User: What is the target, and where on it does the binder sit?

Advisor: It is NrdH-redoxin from Leucobacter, a small redox protein, or possibly one domain of it. The site centers on an exposed strand edge, flanked by aromatic and acidic side chains. All structures and binding effects here come from computation, with no experiment behind them.

User: Here is the target: MHVDEGEAREPGTPAAELADYLPRPGSVTVFSAAWCGYCTALKAGLARAGTEVREVMIEEDPAAERIAIAANGGDWLIPTVVFSDGSIRVNPGVRGVSERLQQIDDGV

And here is the starting minibinder: SRLRRFIRRLKRYFRRNYRRFRRRRGNVVIFRLDGVTVYYDENNRVRFRFDGRQYVIPAEELLAQ

Predicted structure:
Amino acid sequence: MHVDEGEAREPGTPAAELADYLPRPGSVTVFSAAWCGYCTALKAGLARAGTEVREVMIEEDPAAERIAIAANGGDWLIPTVVFSDGSIRVNPGVRGVSERLQQIDDGV
Amino acid sequence: SRLRRFIRRLKRYFRRNYRRFRRRRGNVVIFRLDGVTVYYDENNRVRFRFDGRQYVIPAEELLAQ
Repeated sequence: MHVDEGEAREPGTPAAELADYLPRPGSVTVFSAAWCGYCTALKAGLARAGTEVREVMIEEDPAAERIAIAANGGDWLIPTVVFSDGSIRVNPGVRGVSERLQQIDDGV
Repeated sequence: SRLRRFIRRLKRYFRRNYRRFRRRRGNVVIFRLDGVTVYYDENNRVRFRFDGRQYVIPAEELLAQ
């Protein structure tokens, strides 16, 4: 997905930018930081559950920053998880990720 | 100094928003203040970079009168 918008209206539209972070079905993208204990714990738990994770370090990625802020109504929170259908969950835990993956697989 | 002025603003902003930030336990809360990205981490510490240096301040220090 590429961004093809009137650049004068809005710098970096979160919806358009999200396409670059969409994982394959059954895997997830996690917005993270190296020093974030909650993020490290989530990644470790997902690995134990067999879920493939693309970790994005938001300190180095302004687009991911904008997406995370938009997803939570202005509060910028990590870990934030992106699913293949574009849905986003803020710190869902391993169980929350697994439940959402199942929902997506079931078509809901 | 610019740092001291920023820390005064950070104390004010953090105090004003602390109840909301506490309800977000289980997350690292991130905000911008005066163009500086600030992190409130899982260990009750507030982190930011200012003029190329990393600062880590206990939340209780920012809340102290």

How do they meet?

Advisor: The binder's first strand pairs with the target's Trp76 and Ile78 through backbone hydrogen bonds. Around that pairing, the binder touches the target's Trp35, Tyr38 and Leu77 and forms salt bridges to its Glu65 and Asp75. Each round swaps binder residues in the reference, meaning the best design so far.

User: We begin with Ile30→Thr. This first-strand isoleucine pairs with the backbone of target Trp76 and packs against Trp76 and Ile78.

Advisor: The modelled interaction gets weaker, and no reliable pose emerges. Threonine is smaller and more polar, so it probably covers that hydrophobic patch less well.

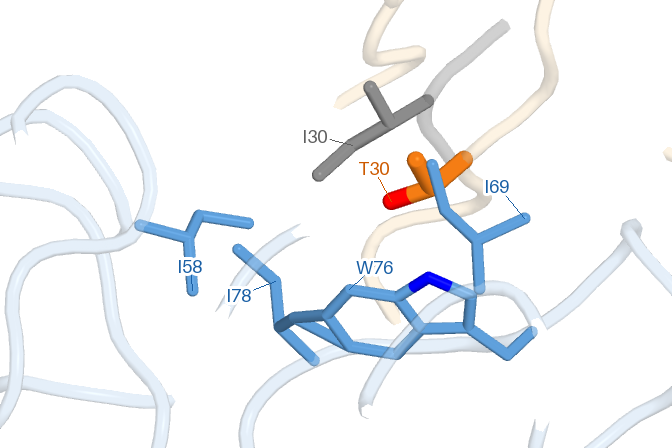
Ile30→Thr near target Trp76 and Ile78, with the old side chain gray, the new one orange and target residues blue. Throughout, dashed lines are the polar contacts of just the one model drawn; the description keeps to bonds found in a majority of the models.

User: What about Arg24→Tyr with Gly26→Trp, both in the loop before that strand? Arg24 forms a salt bridge with target Asp75 and touches Leu77, while Gly26's backbone hydrogen-bonds to target Asn91.

Advisor: The pair is predicted to stabilize the complex greatly and becomes the reference. Tyr24 hydrogen-bonds to target Asp75 and rests on Leu77. Trp26 keeps the backbone bond and adds packing against target Tyr38. Elsewhere, binder Asn27 and Tyr39 gain hydrogen bonds to the target's Ile78 backbone and Glu59, respectively. The rings likely bury more surface, though their separate shares are unknown.

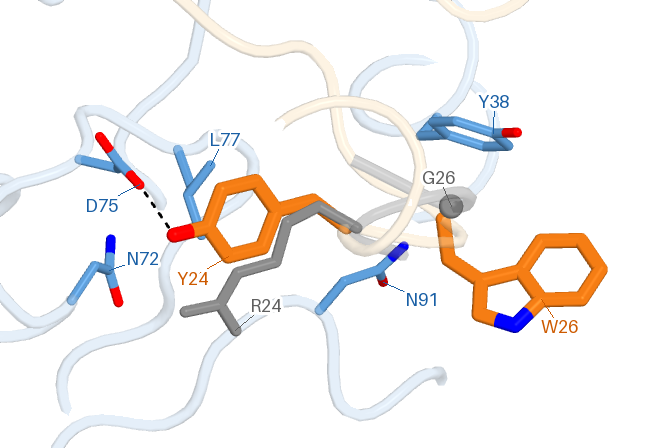
Arg24→Tyr and Gly26→Trp with target Tyr38, Asp75, Leu77 and Asn91.

User: How does Val29→Gln fare? The valine lies in the first strand, against target Leu77.

Advisor: It is computed to be strongly unfavorable, leaving the binder's placement uncertain. A flexible polar side chain probably suits both the strand and the neighboring leucine less well than valine.

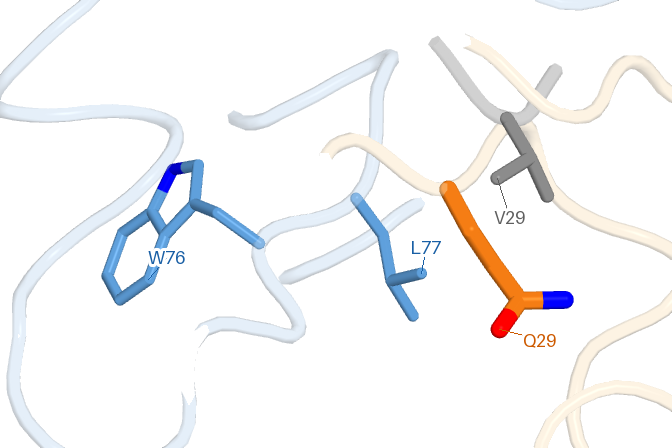
Val29→Gln beside target Trp76 and Leu77.

User: Farther along the strand, Arg32 forms a salt bridge with target Glu65 and lies against Trp76. What does Arg32→Trp do?

Advisor: The modelled interaction gets much weaker. Tryptophan still touches target Trp76, but the salt bridge is gone, suggesting that packing cannot replace the charge pair.

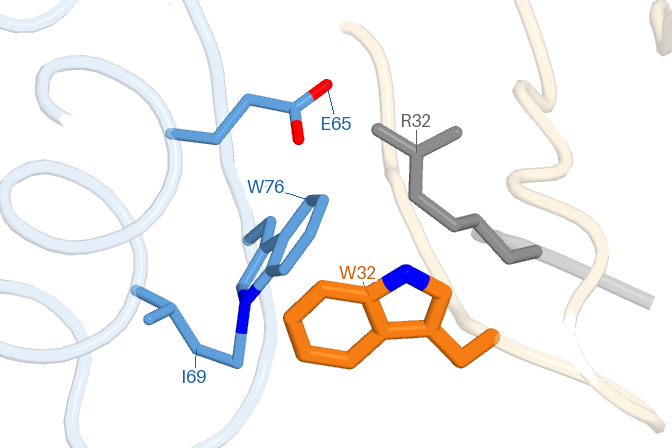
Arg32→Trp with target Glu65, Ile69 and Trp76.

User: Next come Arg20→Tyr and Asn27→Ser. Arg20, in the helix, pairs with target Asp75. Asn27, in the loop, touches target Leu77 and hydrogen-bonds to the Ile78 backbone.

Advisor: Together they are predicted to destabilize the complex. Tyr20 trades the salt bridge for a hydrogen bond to target Asp75, and the short Ser27 only grazes the target. Either loss could be responsible.

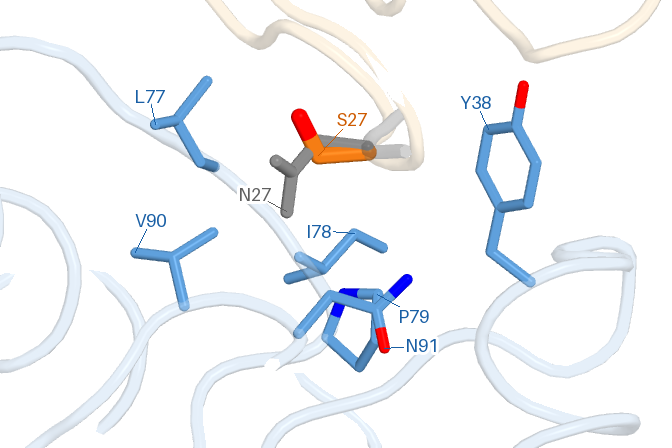
Asn27→Ser near target Tyr38, Leu77, Ile78 and Val90.

User: And Ile30→Phe with Phe48→Ile? Ile30 sits on target Trp76 and Ile78, while Phe48, in the third strand, has no lasting target contact.

Advisor: This combination is computed to be unfavorable. Phe30 keeps the backbone pairing and touches target Ile58, Glu65, Trp76 and Leu77, but no longer Ile78. Ile48 stays off the interface. The ring may fit awkwardly, or the change at 48 may disturb the binder's own fold.

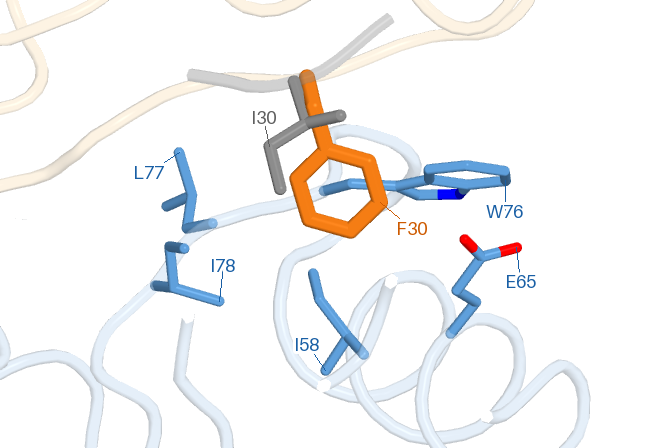
Ile30→Phe among target Ile58, Glu65, Trp76, Leu77 and Ile78.

User: What about Ile30→Tyr alone, on that same patch of target Trp76 and Ile78?

Advisor: A large destabilization of the complex is predicted. Tyrosine packs against target Ile58 and Trp76 and hydrogen-bonds to Glu65, but loses Ile78. The new bond apparently cannot make up for a poorer fit than isoleucine's.

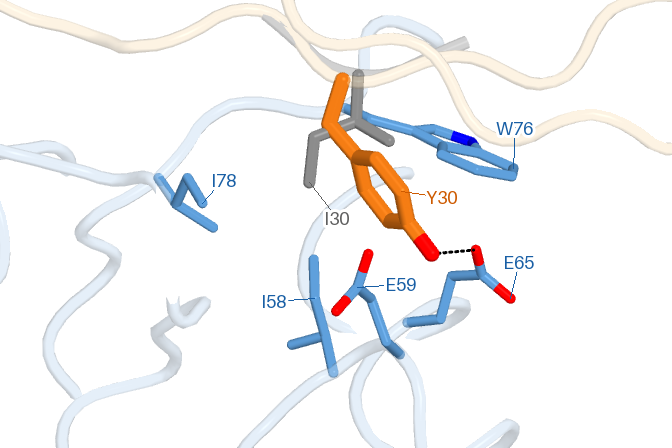
Ile30→Tyr with target Ile58, Glu65, Trp76 and Ile78.

User: Arg32→Ile puts a strand-friendly residue in place of the arginine that contacts target Glu65 and Trp76. What happens?

Advisor: The swap is computed to be highly unfavorable. Isoleucine keeps the Trp76 contact without the salt bridge, and binder Tyr39 loses its hydrogen bond to target Glu59. Two very different hydrophobic residues now give the same result, which points to the positive charge as what matters.

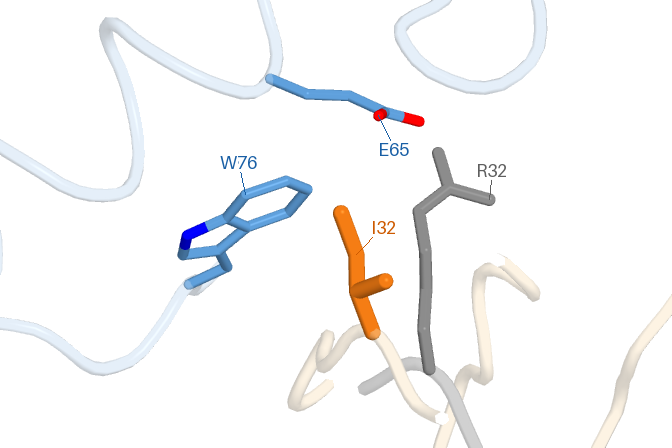
Arg32→Ile beside target Glu65 and Trp76.

User: In the third strand, Arg47 lies against target Trp35. How does Arg47→Lys compare?

Advisor: The modelled interaction gets stronger, so Lys47 joins the reference. Lysine also packs against target Trp35, and binder Asn27 loses its hydrogen bond to the Ile78 backbone. These contacts do not explain the gain.

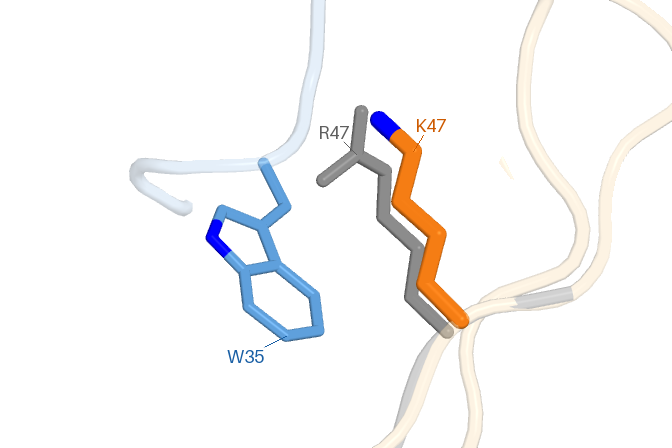
Arg47→Lys against target Trp35.

User: Loop residue Glu42 hydrogen-bonds to the backbone of target Gly37 and touches Gly37 and Tyr38. What follows from Glu42→Gln?

Advisor: It is predicted to destabilize the complex. Glutamine retains only the contact with target Tyr38. Gly37 lies at the start of a target helix, where free backbone NH groups tend to welcome a negative charge, so a neutral amide is plausibly a poorer partner.

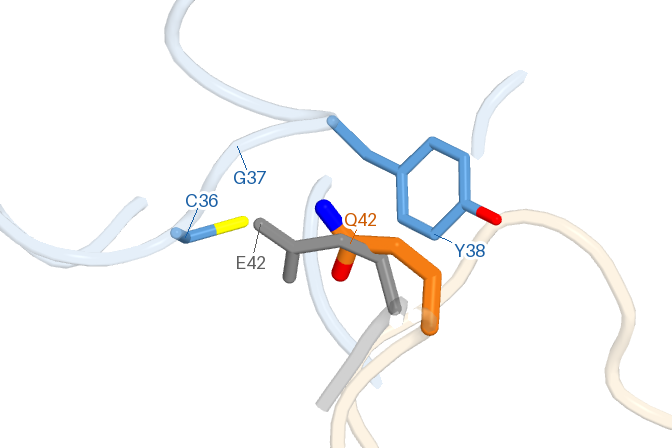
Glu42→Gln near target Cys36, Gly37 and Tyr38.

User: Now take Val28→Asp with Arg49→Glu. Val28, in the first strand, pairs with the backbone of target Ile78 and packs against Cys36 and Ile78. Arg49, in the third, touches target Trp35.

Advisor: The modelled interaction becomes far weaker, with no dependable pose. Burying aspartate on a nonpolar patch is a likely cost, but the charge reversal at 49 could contribute, especially against an acidic target.

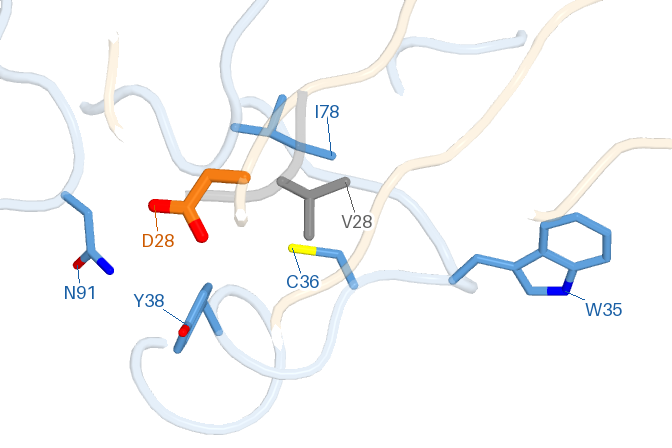
Val28→Asp, laid onto the earlier design's pose, near target Trp35, Cys36 and Ile78.

User: What if Ile30→Phe comes with Arg49→Asn? In this reference Ile30 touches target Ile58, Trp76 and Ile78, and Arg49 lies on Trp35.

Advisor: The pair is computed to be unfavorable. Phe30 keeps those neighbors and adds target Glu65 and Leu77, while Asn49 still touches Trp35. Neither swap is isolated, but both Phe30 designs fall short, hinting that broader contact is not a better fit here.

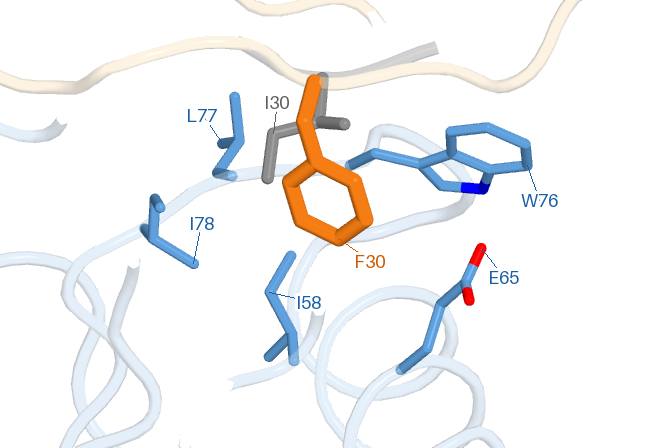
Ile30→Phe with target Ile58, Glu65, Trp76, Leu77 and Ile78.

User: Consider Arg20→Glu and Thr37→Ser. Arg20 has its salt bridge to target Asp75, and binder Thr37, in the second strand, just brushes Trp76.

Advisor: They are predicted to destabilize the complex severely, and the binder has no trustworthy placement. Glutamate would face a like charge at target Asp75, making repulsion a reasonable explanation, though serine could also loosen the strand.

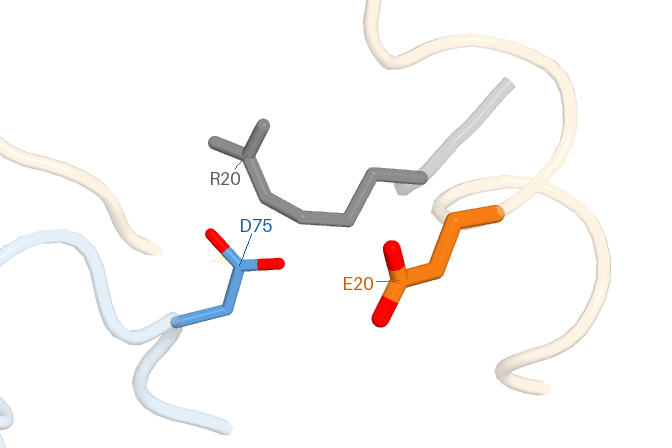
Arg20→Glu beside target Asp75.

User: How about Asn27→Met? The loop asparagine now only packs against target Leu77.

Advisor: This swap is computed to be favorable and is carried forward. Methionine keeps target Leu77 and also reaches Val90. A longer nonpolar side chain probably bridges these two hydrophobic residues better than asparagine or serine can.

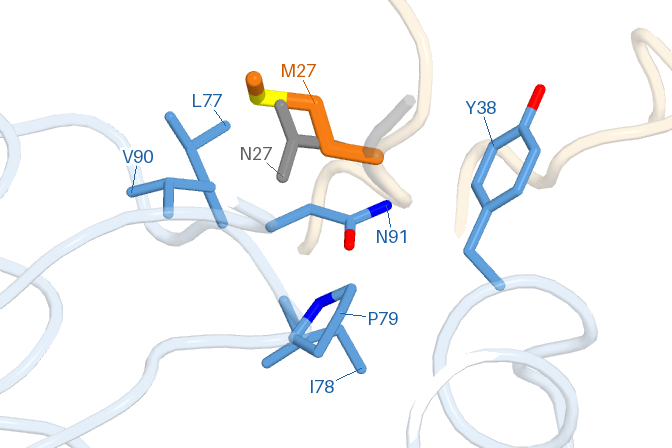
Asn27→Met near target Leu77, Ile78 and Val90.

User: Next are Val28→Asn and Val38→Pro. Val28 contacts target Cys36 and Ile78, while binder Val38, in the second strand, makes no persistent target contact.

Advisor: The modelled interaction weakens sharply, and the pose is unresolved. Asparagine brings polarity to a hydrophobic contact, and proline removes a backbone NH that a sheet may need. Either could account for it.

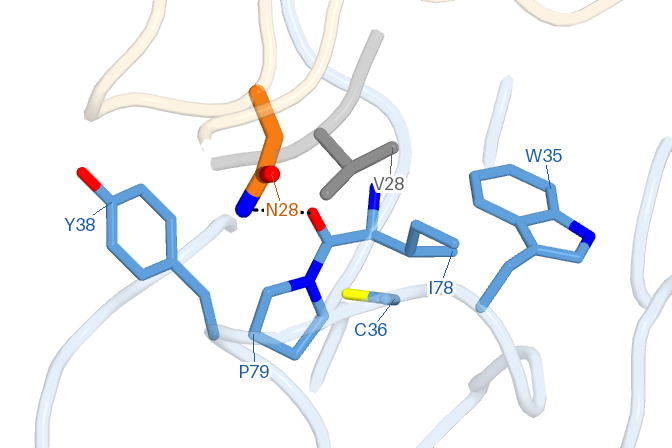
Val28→Asn with target Trp35, Cys36 and Ile78.

User: What does Ile30→Thr do in the current reference, where isoleucine still sits on target Trp76 and Ile78?

Advisor: Once more it is predicted to destabilize the complex, this time with a pose to inspect. Thr30 keeps the backbone pairing and touches target Ile58 and Trp76, but loses Ile78. Despite new contacts elsewhere, the smaller side chain seems to leave the patch underfilled.

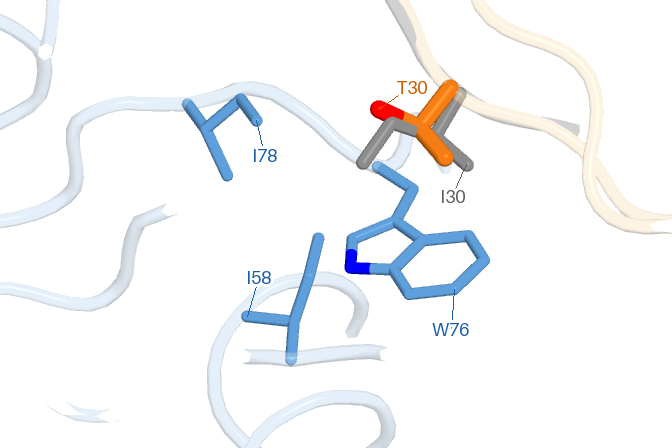
Ile30→Thr among target Ile58, Trp76 and Ile78.

User: Gln54, in the fourth strand, touches target Trp35. What about Gln54→Asp?

Advisor: The modelled interaction is essentially unchanged, and the reference keeps glutamine. Aspartate touches target Trp35 too, so this contact appears to tolerate a shorter, charged side chain.

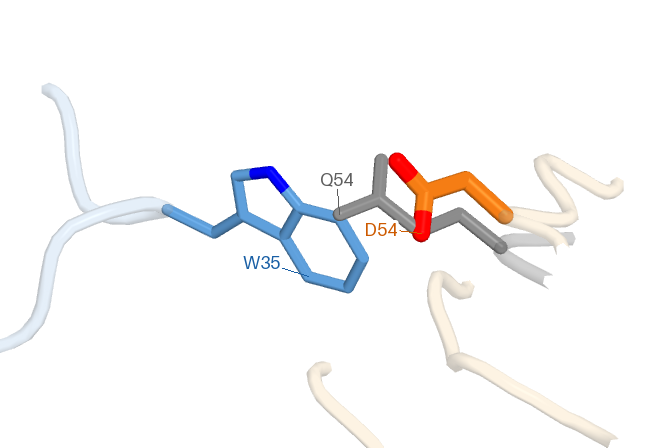
Gln54→Asp beside target Trp35.

User: And Val28→Glu with Ile30→Trp? These two positions pair with the target's strand, Val28 covering Cys36 and Ile78, and Ile30 covering Trp76 and Ile78.

Advisor: The combination is computed to be very unfavorable, and no credible pose results. A buried charge and an oversized ring could each disrupt the pairing, and their effects cannot be separated.

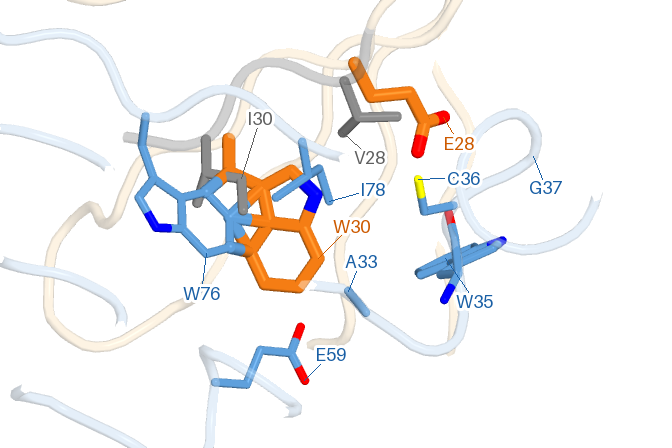
Val28→Glu and Ile30→Trp near target Trp35, Cys36, Trp76 and Ile78.

User: What happens with Trp26→Gly and Lys47→Arg? Trp26 packs against target Tyr38 and bonds to Asn91 through its backbone, and Lys47 rests on target Trp35.

Advisor: The modelled interaction gets much weaker. Gly26 keeps the backbone bond but loses target Tyr38, while Arg47 still touches Trp35. Binder Tyr39 also loses its hydrogen bond to target Glu59. The missing ring probably matters, but this round undoes the favorable lysine swap as well.

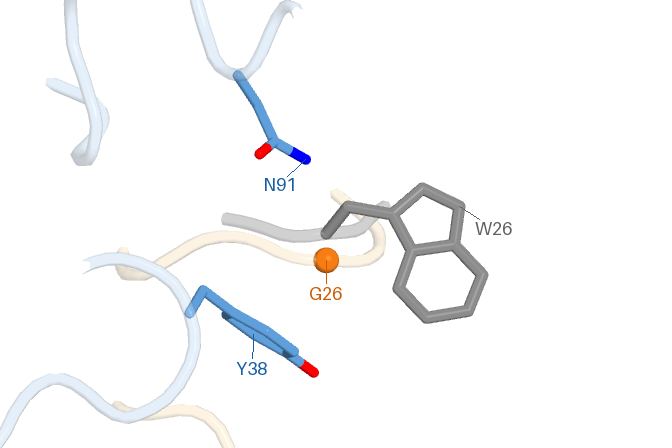
Trp26→Gly with target Tyr38 and Asn91.

User: Which design comes out best overall?

Advisor: The one carrying Arg24→Tyr, Gly26→Trp, Asn27→Met and Arg47→Lys. Its modelled interaction is far stronger than the starting design's, and its interface is predicted with confidence.

Its sequence is: SRLRRFIRRLKRYFRRNYRRFRRYRWMVVIFRLDGVTVYYDENNRVKFRFDGRQYVIPAEELLAQ

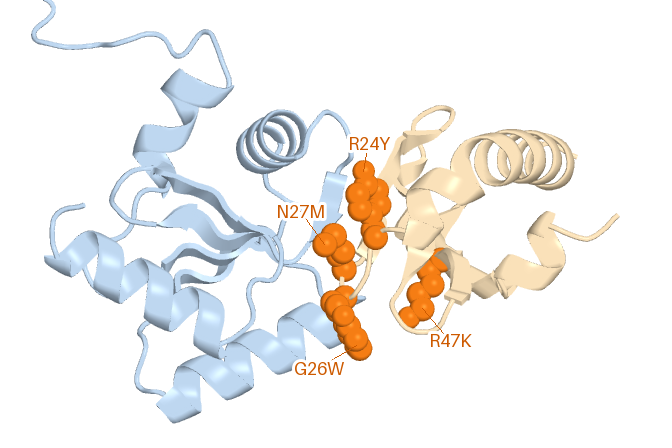
The whole final complex, with the target pale blue, the binder pale orange and the side chains that differ from the start as orange spheres.

User: So what does this target want from a binder?

Advisor: The predictions favor a strand paired with the target's Trp76 to Ile78 edge and lined with branched hydrophobic residues: Val28, Val29 and Ile30. Isoleucine at 30 outperforms both threonine and tyrosine. The evidence for Val28 is less direct, since it only changes alongside other swaps.

In the preceding loop, they favor larger side chains that cover nonpolar surface. Met27 spans target Leu77 and Val90, and Tyr24 and Trp26, supported as a pair, lie on target Leu77 and Tyr38.

Around this core, they favor matched charges: Arg32 for target Glu65, probably Arg20 for target Asp75, and Glu42 for the backbone of target Gly37. Beside target Trp35, lysine is preferred to arginine at 47, while 54 accepts glutamine or aspartate.

The predictions argue against polar or charged residues at 28 to 30, large rings at 30 and trading the Arg32 salt bridge for packing alone. An acid facing target Asp75 and a proline in the binder's sheet also look risky, though neither is tried by itself.